Client: The target is methylated-DNA--protein-cysteine methyltransferase, a DNA repair protein that removes alkyl groups from guanine.

Its sequence is: MNTYFSEMKSSLGNITLQANEQGLLGIWFETCTTKPLNLGQYDPSHPILSRAVNELNEYFSGLRTQFDLPLAATGTEFQHQVWRALVAIPYGETWTYQDLANEIGNPNAVRAVGLANGKNPLSIVVPCHRVIGKNGKLTGYAGGVERKQALLTLEAETLMKNVQ

The starting design is a 68-residue helical minibinder: QEEEEAEEILDEYDDIDYEDLVEEAREVMPEEEVQAALQLLDVLADAGDEAGFNALLLYVIRKIKEKQ

Modelled complex:
């Protein structure tokens, strides 16, 4: 299946998006370790990529709290269990790695969950930035801890504005 | 004794920082060995083999700690 990519600018740096005809394969900040070397054909007009860029721009503007995008990332069944559970974390909230392990029904797999969380290929849309350490520390984010903090701050500030 | 030490080490890594683990492993292991270990961790996690997962994870952590 052919792959396509585009790029967008954000307040946190450039983002690369990749898709096939079934859905998004990846969303990466420039320094992410999960970004593949071969992205395919540059095509910013591809319908899936164009829609993802629009929704991400709305997210960064504080206008979108949920995404409606087709996802087609590959992974093991365990990884998919973890990534599906990540989507259940509400906007502006955080879970611990233990909370995530409990959510997938495998409370003894905290370390494996942490590694699967770090291998998330779909930054922001699959909200691995919302998972924190049990002592409240920010740990593990493919785009860097500073970006993780900035995403959490954006979400918290958006919710505070909406309380008025 | 060895089991007690292993549990203490693993408890430190309950909140695994994937990027830090990978970067630290690269300082003490060849890249091909790092990638093989990560792939095997994925396989063990998918199989539900928690004992095997923890044993391999512990091996990687001990390699890192030996350099520190």
């Amino acid at each position: 299946m052919n792959t396509y990519f585009s790029e967008m600018k954000s307040s946190l740096g450039n983002i690369t998006l990749q898709a096939n005809e079934q859905g998004l394969l990846g969303i990466w900040f420039e320094t992410c370790t999960t970004k593949p070397l071969n992205l395919g054909q540059y095509d910013p007009s591809h319908p899936i990529l164009s829609r993802a860029v629009n929704e991400l721009n709305e997210y960064f503007s504080g206008l979108r709290t949920q995404f409606d995008l087709p996802l087609a990332a590959t992974g093991t069944e365990f990884q998919h269990q973890v990534w599906r559970a990540l989507v259940a974390i509400p906007y502006g909230e955080t879970w611990t790695y233990q909370d995530l392990a409990n959510e997938i029904g495998n409370p003894n797999a905290v370390r494996a969950v942490g590694l699967a969380n770090g291998k998330n290929p779909l930054s922001i849309v699959v909200p691995c930035h919302r998972v924190i350490g049990k002592n409240g520390k920010l740990t593990g984010y493919a785009g860097g801890v500073e970006r993780k903090q900035a995403l959490l701050t954006l979400e918290a500030e958006t919710l505070m504005k909406n309380v008025q | 004794q060895e089991e007690e030490e292993a549990e203490e080490i693993l408890d430190e890594y309950d909140d695994i920082d994937y990027e830090d683990l990978v970067e630290e492993a690269r300082e003490v292991m060849p890249e091909e060995e790092v990638q093989a270990a990560l792939q095997l961790l994925d396989v063990l996690a998918d199989a539900g083999d928690e004992a095997g997962f923890n044993a391999l994870l512990l091996y990687v952590i001990r390699k890192i700690k030996e350099k520190q």

Where does it sit?

Consultant: On a site formed by target helices carrying F78, Y97 and the stretch from R111 to K119, bordered by loops around T33, N108, K134 and G140. Every structure and binding verdict here comes from computation, not measurement. Binder Y18, L41 and F53 gather around target L115, while binder D14 and D42 form salt bridges with target R111 and K119, respectively.

Client: What happens with binder substitutions D17N in the loop after helix 1, D46E in helix 3 and E50Q in helix 4?

Consultant: Predicted binding is essentially unchanged, so the parent sequence, our best so far, stays. N17 still touches target G140, and Q50 adds target A109. The longer E46 keeps the hydrogen bonds to the backbone of target E77 and F78 and gains one to T76, but leans on E77 instead of F78.

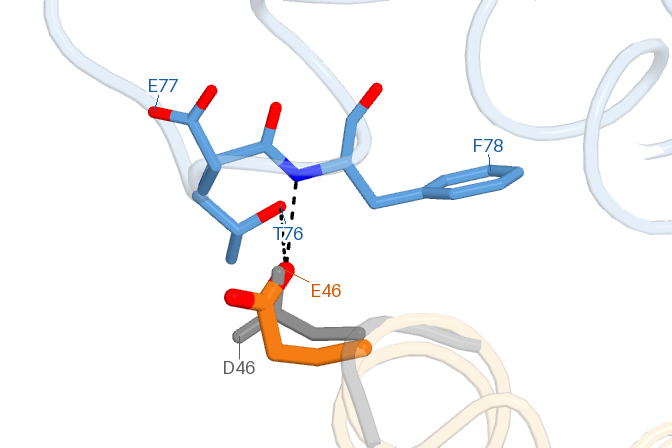
D46E beside target T76, E77 and F78, with the old side chain gray, the new one orange and target residues blue. Dashes in these pictures mark polar contacts in a single prediction; the description keeps to bonds found in a majority of the models.

Client: And D15E in helix 1, together with D17N?

Consultant: Predicted affinity is about the same, and neither is kept. E15 preserves the charge and the hydrogen bond to the target K134 backbone, while N17 remains against target G140. A new bond from the E15 backbone to target T139 brings no evident benefit.

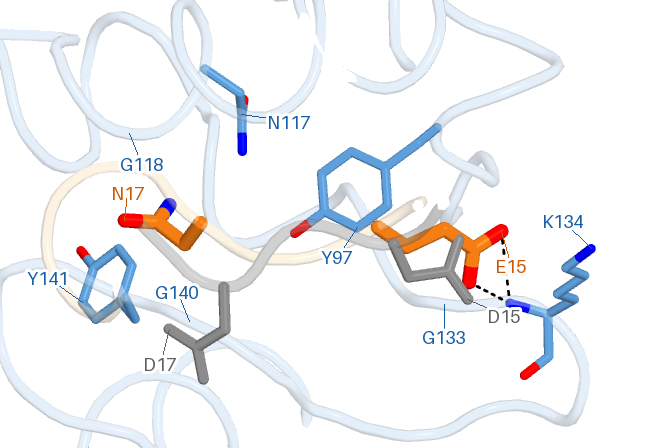
D15E and D17N near target Y97, G133, K134 and G140.

Client: What about Y13I in helix 1, E19S in helix 2 and D42T in helix 3?

Consultant: Predicted binding is reduced, so the parent sequence stands. I13 makes closer contact with target R111, but S19 loses the hydrogen bond to target T33, and neutral T42 gives up the salt bridge to target K119. Those polar losses plausibly outweigh the gain.

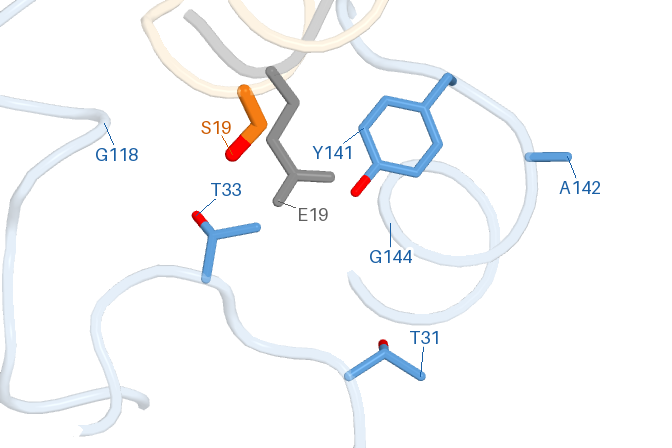
E19S with target T33, G118 and Y141.

Client: How do A45I and D46I in helix 3 fare with E50H?

Consultant: Predicted affinity is far lower, and the variant is dropped. It cannot be placed reliably on the target. In the parent sequence, small A45 sits against target F78 and D46 hydrogen-bonds to the nearby target backbone. Isoleucine may crowd the first position, and its side chain cannot supply those bonds at the second.

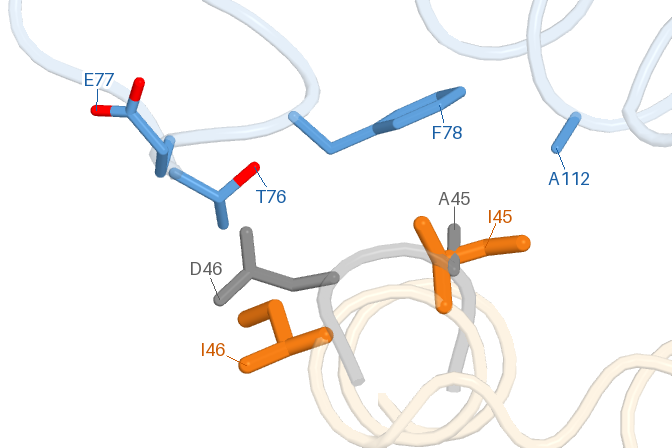
D46I and A45I with target T76, E77, F78 and A112.

Client: Suppose loop substitution I16W is paired with A45V?

Consultant: Predicted binding is greatly reduced, and neither is retained. No dependable bound arrangement emerges. Originally I16 only grazes target Y97, R111 and G114, and A45 meets target F78. Extra bulk at either position could be responsible.

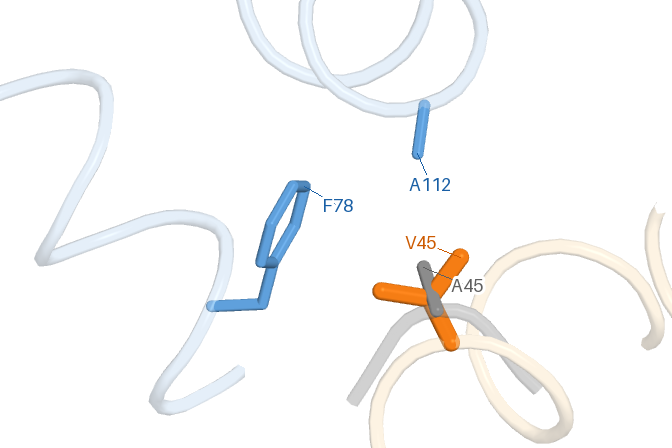
A45V with target F78 and A112.

Client: What do Y18A and E19F in helix 2 do alongside E50Q?

Consultant: Predicted affinity is higher, and this becomes the parent sequence. Binder Y18 covers target L115, G118 and K119, whereas A18 touches only L115. F19 now spans that patch and reaches target T34, G140 and A142. A flat ring plausibly suits the exposed backbone around glycines, and shrinking its neighbour may make room for it.

Binder E23 takes over the hydrogen bond to target T33 from E19, and Q50 contacts target A109. The credit belongs to the combination.

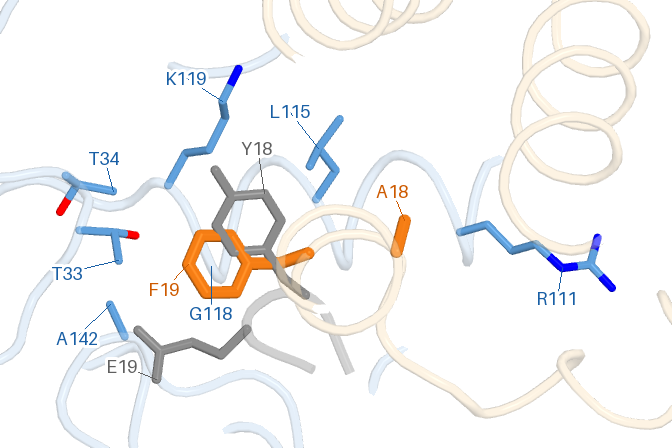
E19F and Y18A near target T34, L115, G118, K119 and A142, with the old binder laid onto the new pose.

Client: From there, what about D15P, D17A and D42S?

Consultant: Predicted affinity is much lower, so the parent sequence is kept. With no trustworthy placement for the variant, the explanation rests on the old contacts. Alanine cannot make D17's hydrogen bond to target Y97, serine cannot replace D42's salt bridge to target K119, and proline may distort helix 1 beside target K134.

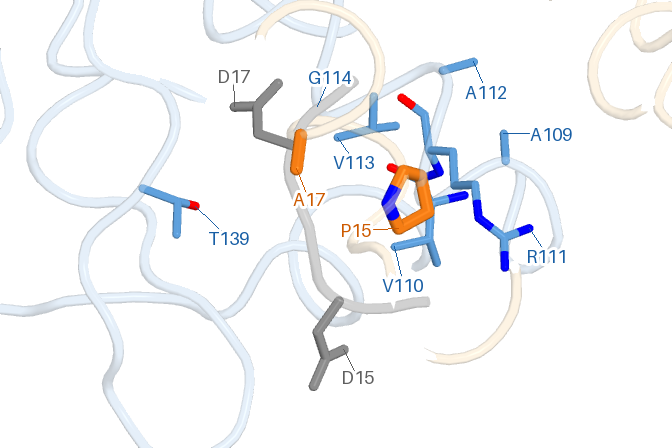
D15P and D17A near target R111, G114 and T139, with the variant laid onto the earlier design's pose.

Client: And F19N, D20G and E23Q, all in helix 2?

Consultant: This set reduces predicted binding and is discarded. N19 hydrogen-bonds to the target G118 backbone but lacks the ring's reach to T34, L115 and K119. The bonds from binder D20 to the target G140 backbone and from binder E23 to target T33 also disappear. A new backbone bond between binder A18 and target G114 apparently cannot compensate.

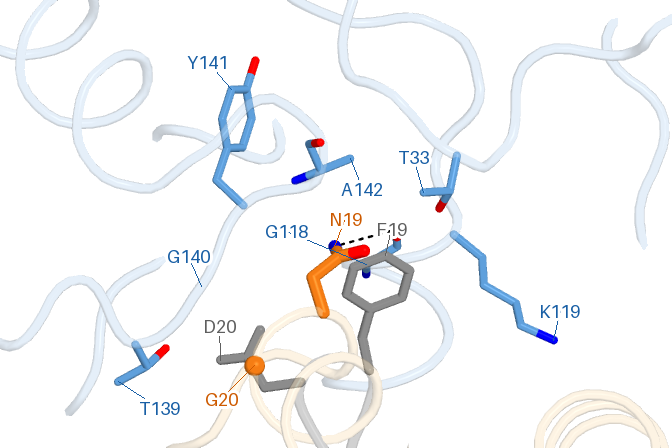
F19N and D20G among target T33, G118, K119, G140 and A142.

Client: How does F19T behave with Q50Y and the helix 3 substitution L38E?

Consultant: Predicted binding holds roughly level, leaving the parent sequence in place. T19 retains only target G118 and K119, and binder E23 loses its bond to target T33. However, E38 gains a salt bridge to target K119, and Y50 spreads over target F78, N108, A109 and A112 while hydrogen-bonding to N106. These gains may offset the missing ring at position 19.

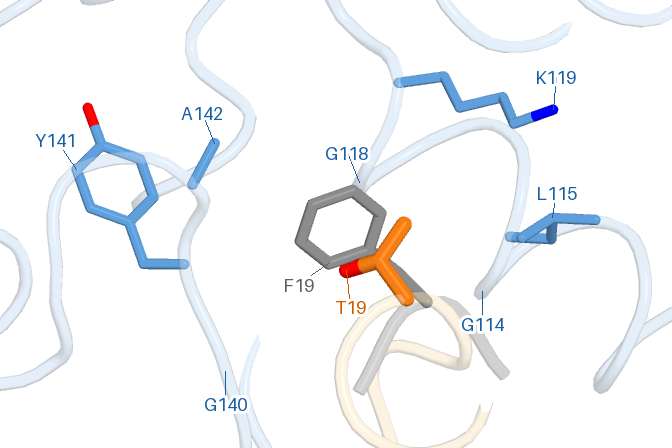
F19T beside target L115, G118, K119 and G140.

Client: What comes of E7Q in helix 1 with D17N?

Consultant: Predicted binding is improved, and both enter the parent sequence. Position 7 has no lasting target contact before or after. N17 keeps the hydrogen bond to target Y97 and adds one to the G114 backbone, as an amide can donate where aspartate cannot. The earlier variants containing D17N show no gain, so its value may depend on the remodelled helix 2, or E7Q may contribute by removing negative charge.

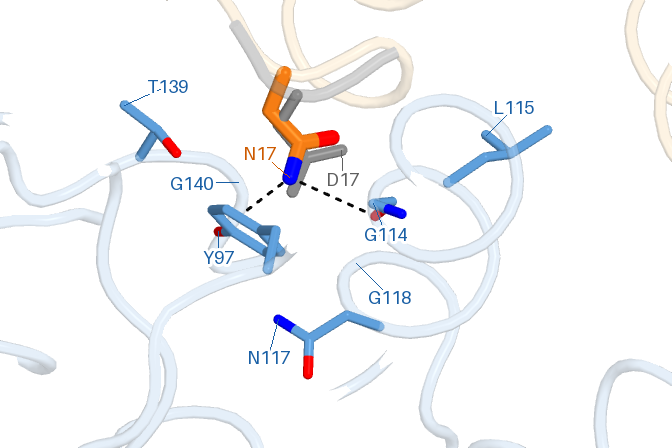
D17N with target Y97, G114 and G140.

Client: What about F19V with N54R in helix 4?

Consultant: Predicted affinity is far lower, and both are set aside. V19 touches target Y141 and A142 but leaves L115, G118 and K119. N54 skims target R111, while R54 finds no steady partner and might be repelled by it. Binder D11 replaces D14 in the salt bridge to R111, and binder N17 loses target G114, suggesting a shifted interface.

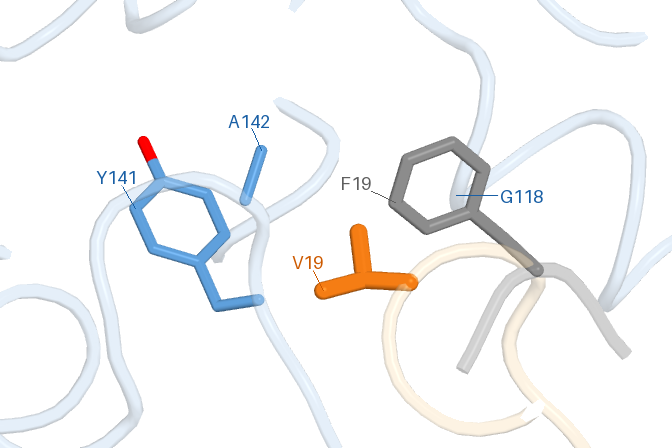
F19V near target G118, Y141 and A142, with the old binder laid onto the new pose.

Client: And D11W in helix 1, combined with A45Q and N54W?

Consultant: Predicted binding is sharply reduced, so nothing carries forward. W11, like D11, stays clear of the target. Q45 adds target A112 and W54 lies against target R111, but binder L10 loses its backbone bond to R111, D46 no longer rests on target F78, and Q50 leaves target A109. The larger side chains may be displacing their neighbours.

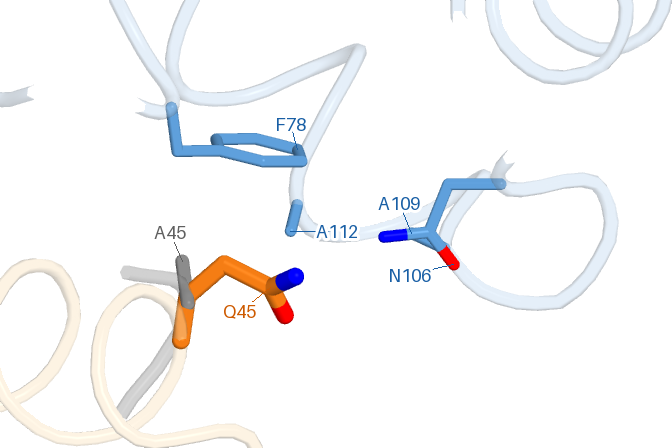
A45Q among target F78, N106, A109 and A112.

Client: What happens with L10R, L21V and L40K, in helices 1, 2 and 3?

Consultant: Predicted affinity is higher, making this the parent sequence. None of the new residues touches the target steadily, so their contacts do not explain it. Binder Y13 takes over L10's backbone hydrogen bond to target R111, and binder N17 trades target G114 for a hydrogen bond to T139. An indirect adjustment of the binder's shape is possible.

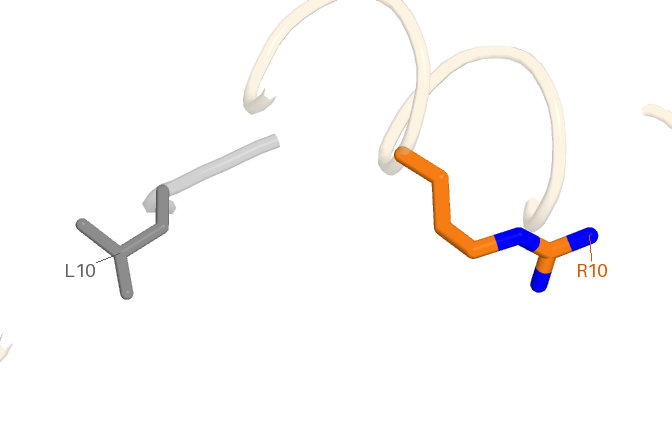
L10R, with the old binder laid onto the new pose and no target residue close enough to draw.

Client: How about Q1S at the N-terminus, with D15E and D46E?

Consultant: There is no real change in predicted binding, and the parent sequence stays. Position 1 remains off the interface, and E15 loses only a glancing contact with target K134. E46 again hydrogen-bonds to target T76 and the E77 and F78 backbone while shifting toward E77. Either acid seems to serve there.

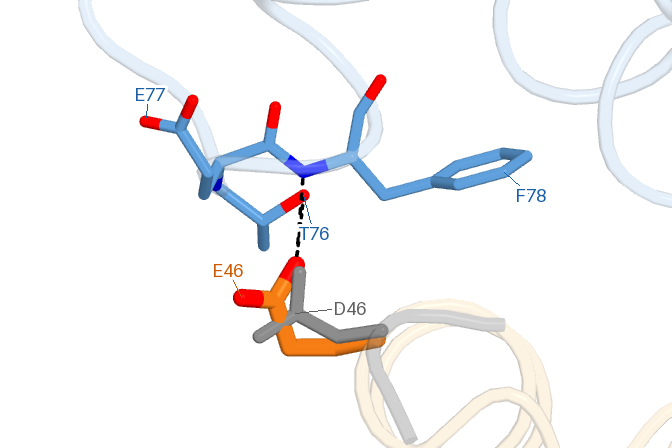
D46E beside target T76, E77 and F78.

Client: And D15E with A51G and I61L in helix 4?

Consultant: Predicted affinity is much the same, so these are not adopted. Positions 51 and 61 lack steady target contacts in either form, and D15 only brushes target K134, so there is probably little to lose.

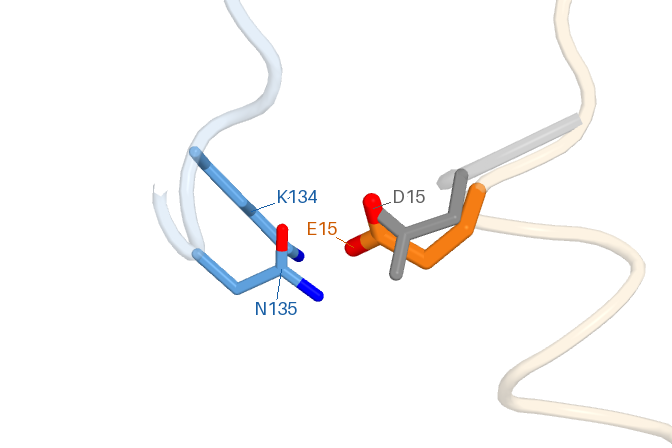
D15E near target K134 and N135.

Client: What does Y13W in helix 1 do together with A18F in helix 2?

Consultant: Predicted affinity is lower, so the parent sequence remains. Binder Y13 rests against target R111 and hydrogen-bonds to it through its backbone, whereas W13 only grazes it. F18 keeps target L115 and adds R111 and G114, but binder F19 slips off L115 toward target Y141, and binder N17 loses its hydrogen bonds to target Y97 and T139. A second ring beside F19 may crowd this patch, though the loss at position 13 could also contribute.

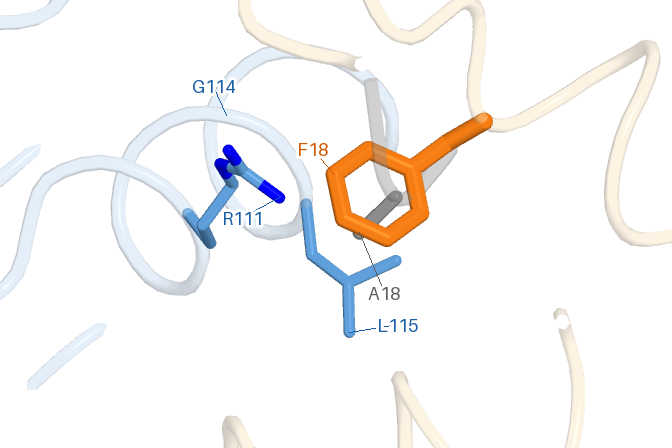
A18F beside target R111, G114 and L115.

Client: Which design is best overall?

Consultant: The one carrying E7Q, L10R, D17N, Y18A, E19F, L21V, L40K and E50Q. Its predicted affinity is far higher than the starting design's, and its interface is modelled with confidence.

Its sequence is: QEEEEAQEIRDEYDDINAFDVVEEAREVMPEEEVQAALQKLDVLADAGDQAGFNALLLYVIRKIKEKQ

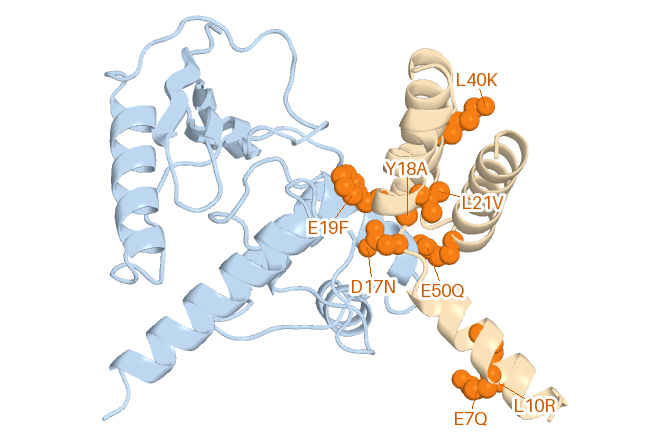
The whole final complex, with the target pale blue, the binder pale orange and side chains that differ from the start as orange spheres.

Client: What does this target want from a binder?

Consultant: The predictions favor a nonpolar centre, with binder A18, F19, L38, L41 and F53 around target L115. A small residue at 18 beside an aromatic at 19 suits this surface. Variants replacing F19 with asparagine or valine fare worse, while the threonine variant breaks even with new contacts elsewhere.

Around that centre they favor polar partners: acids at binder 14 and 42 for target R111 and K119, an acid at 46 for the backbone near target F78, and hydrogen bonds from N17, D20 and E23 to target Y97, G140 and T33, respectively.

They argue against enlarging A45, which faces target F78, against placing a second ring at 18 beside F19, and against replacing D42 with a small neutral residue. Because the substitutions come in groups, each of these preferences remains an inference.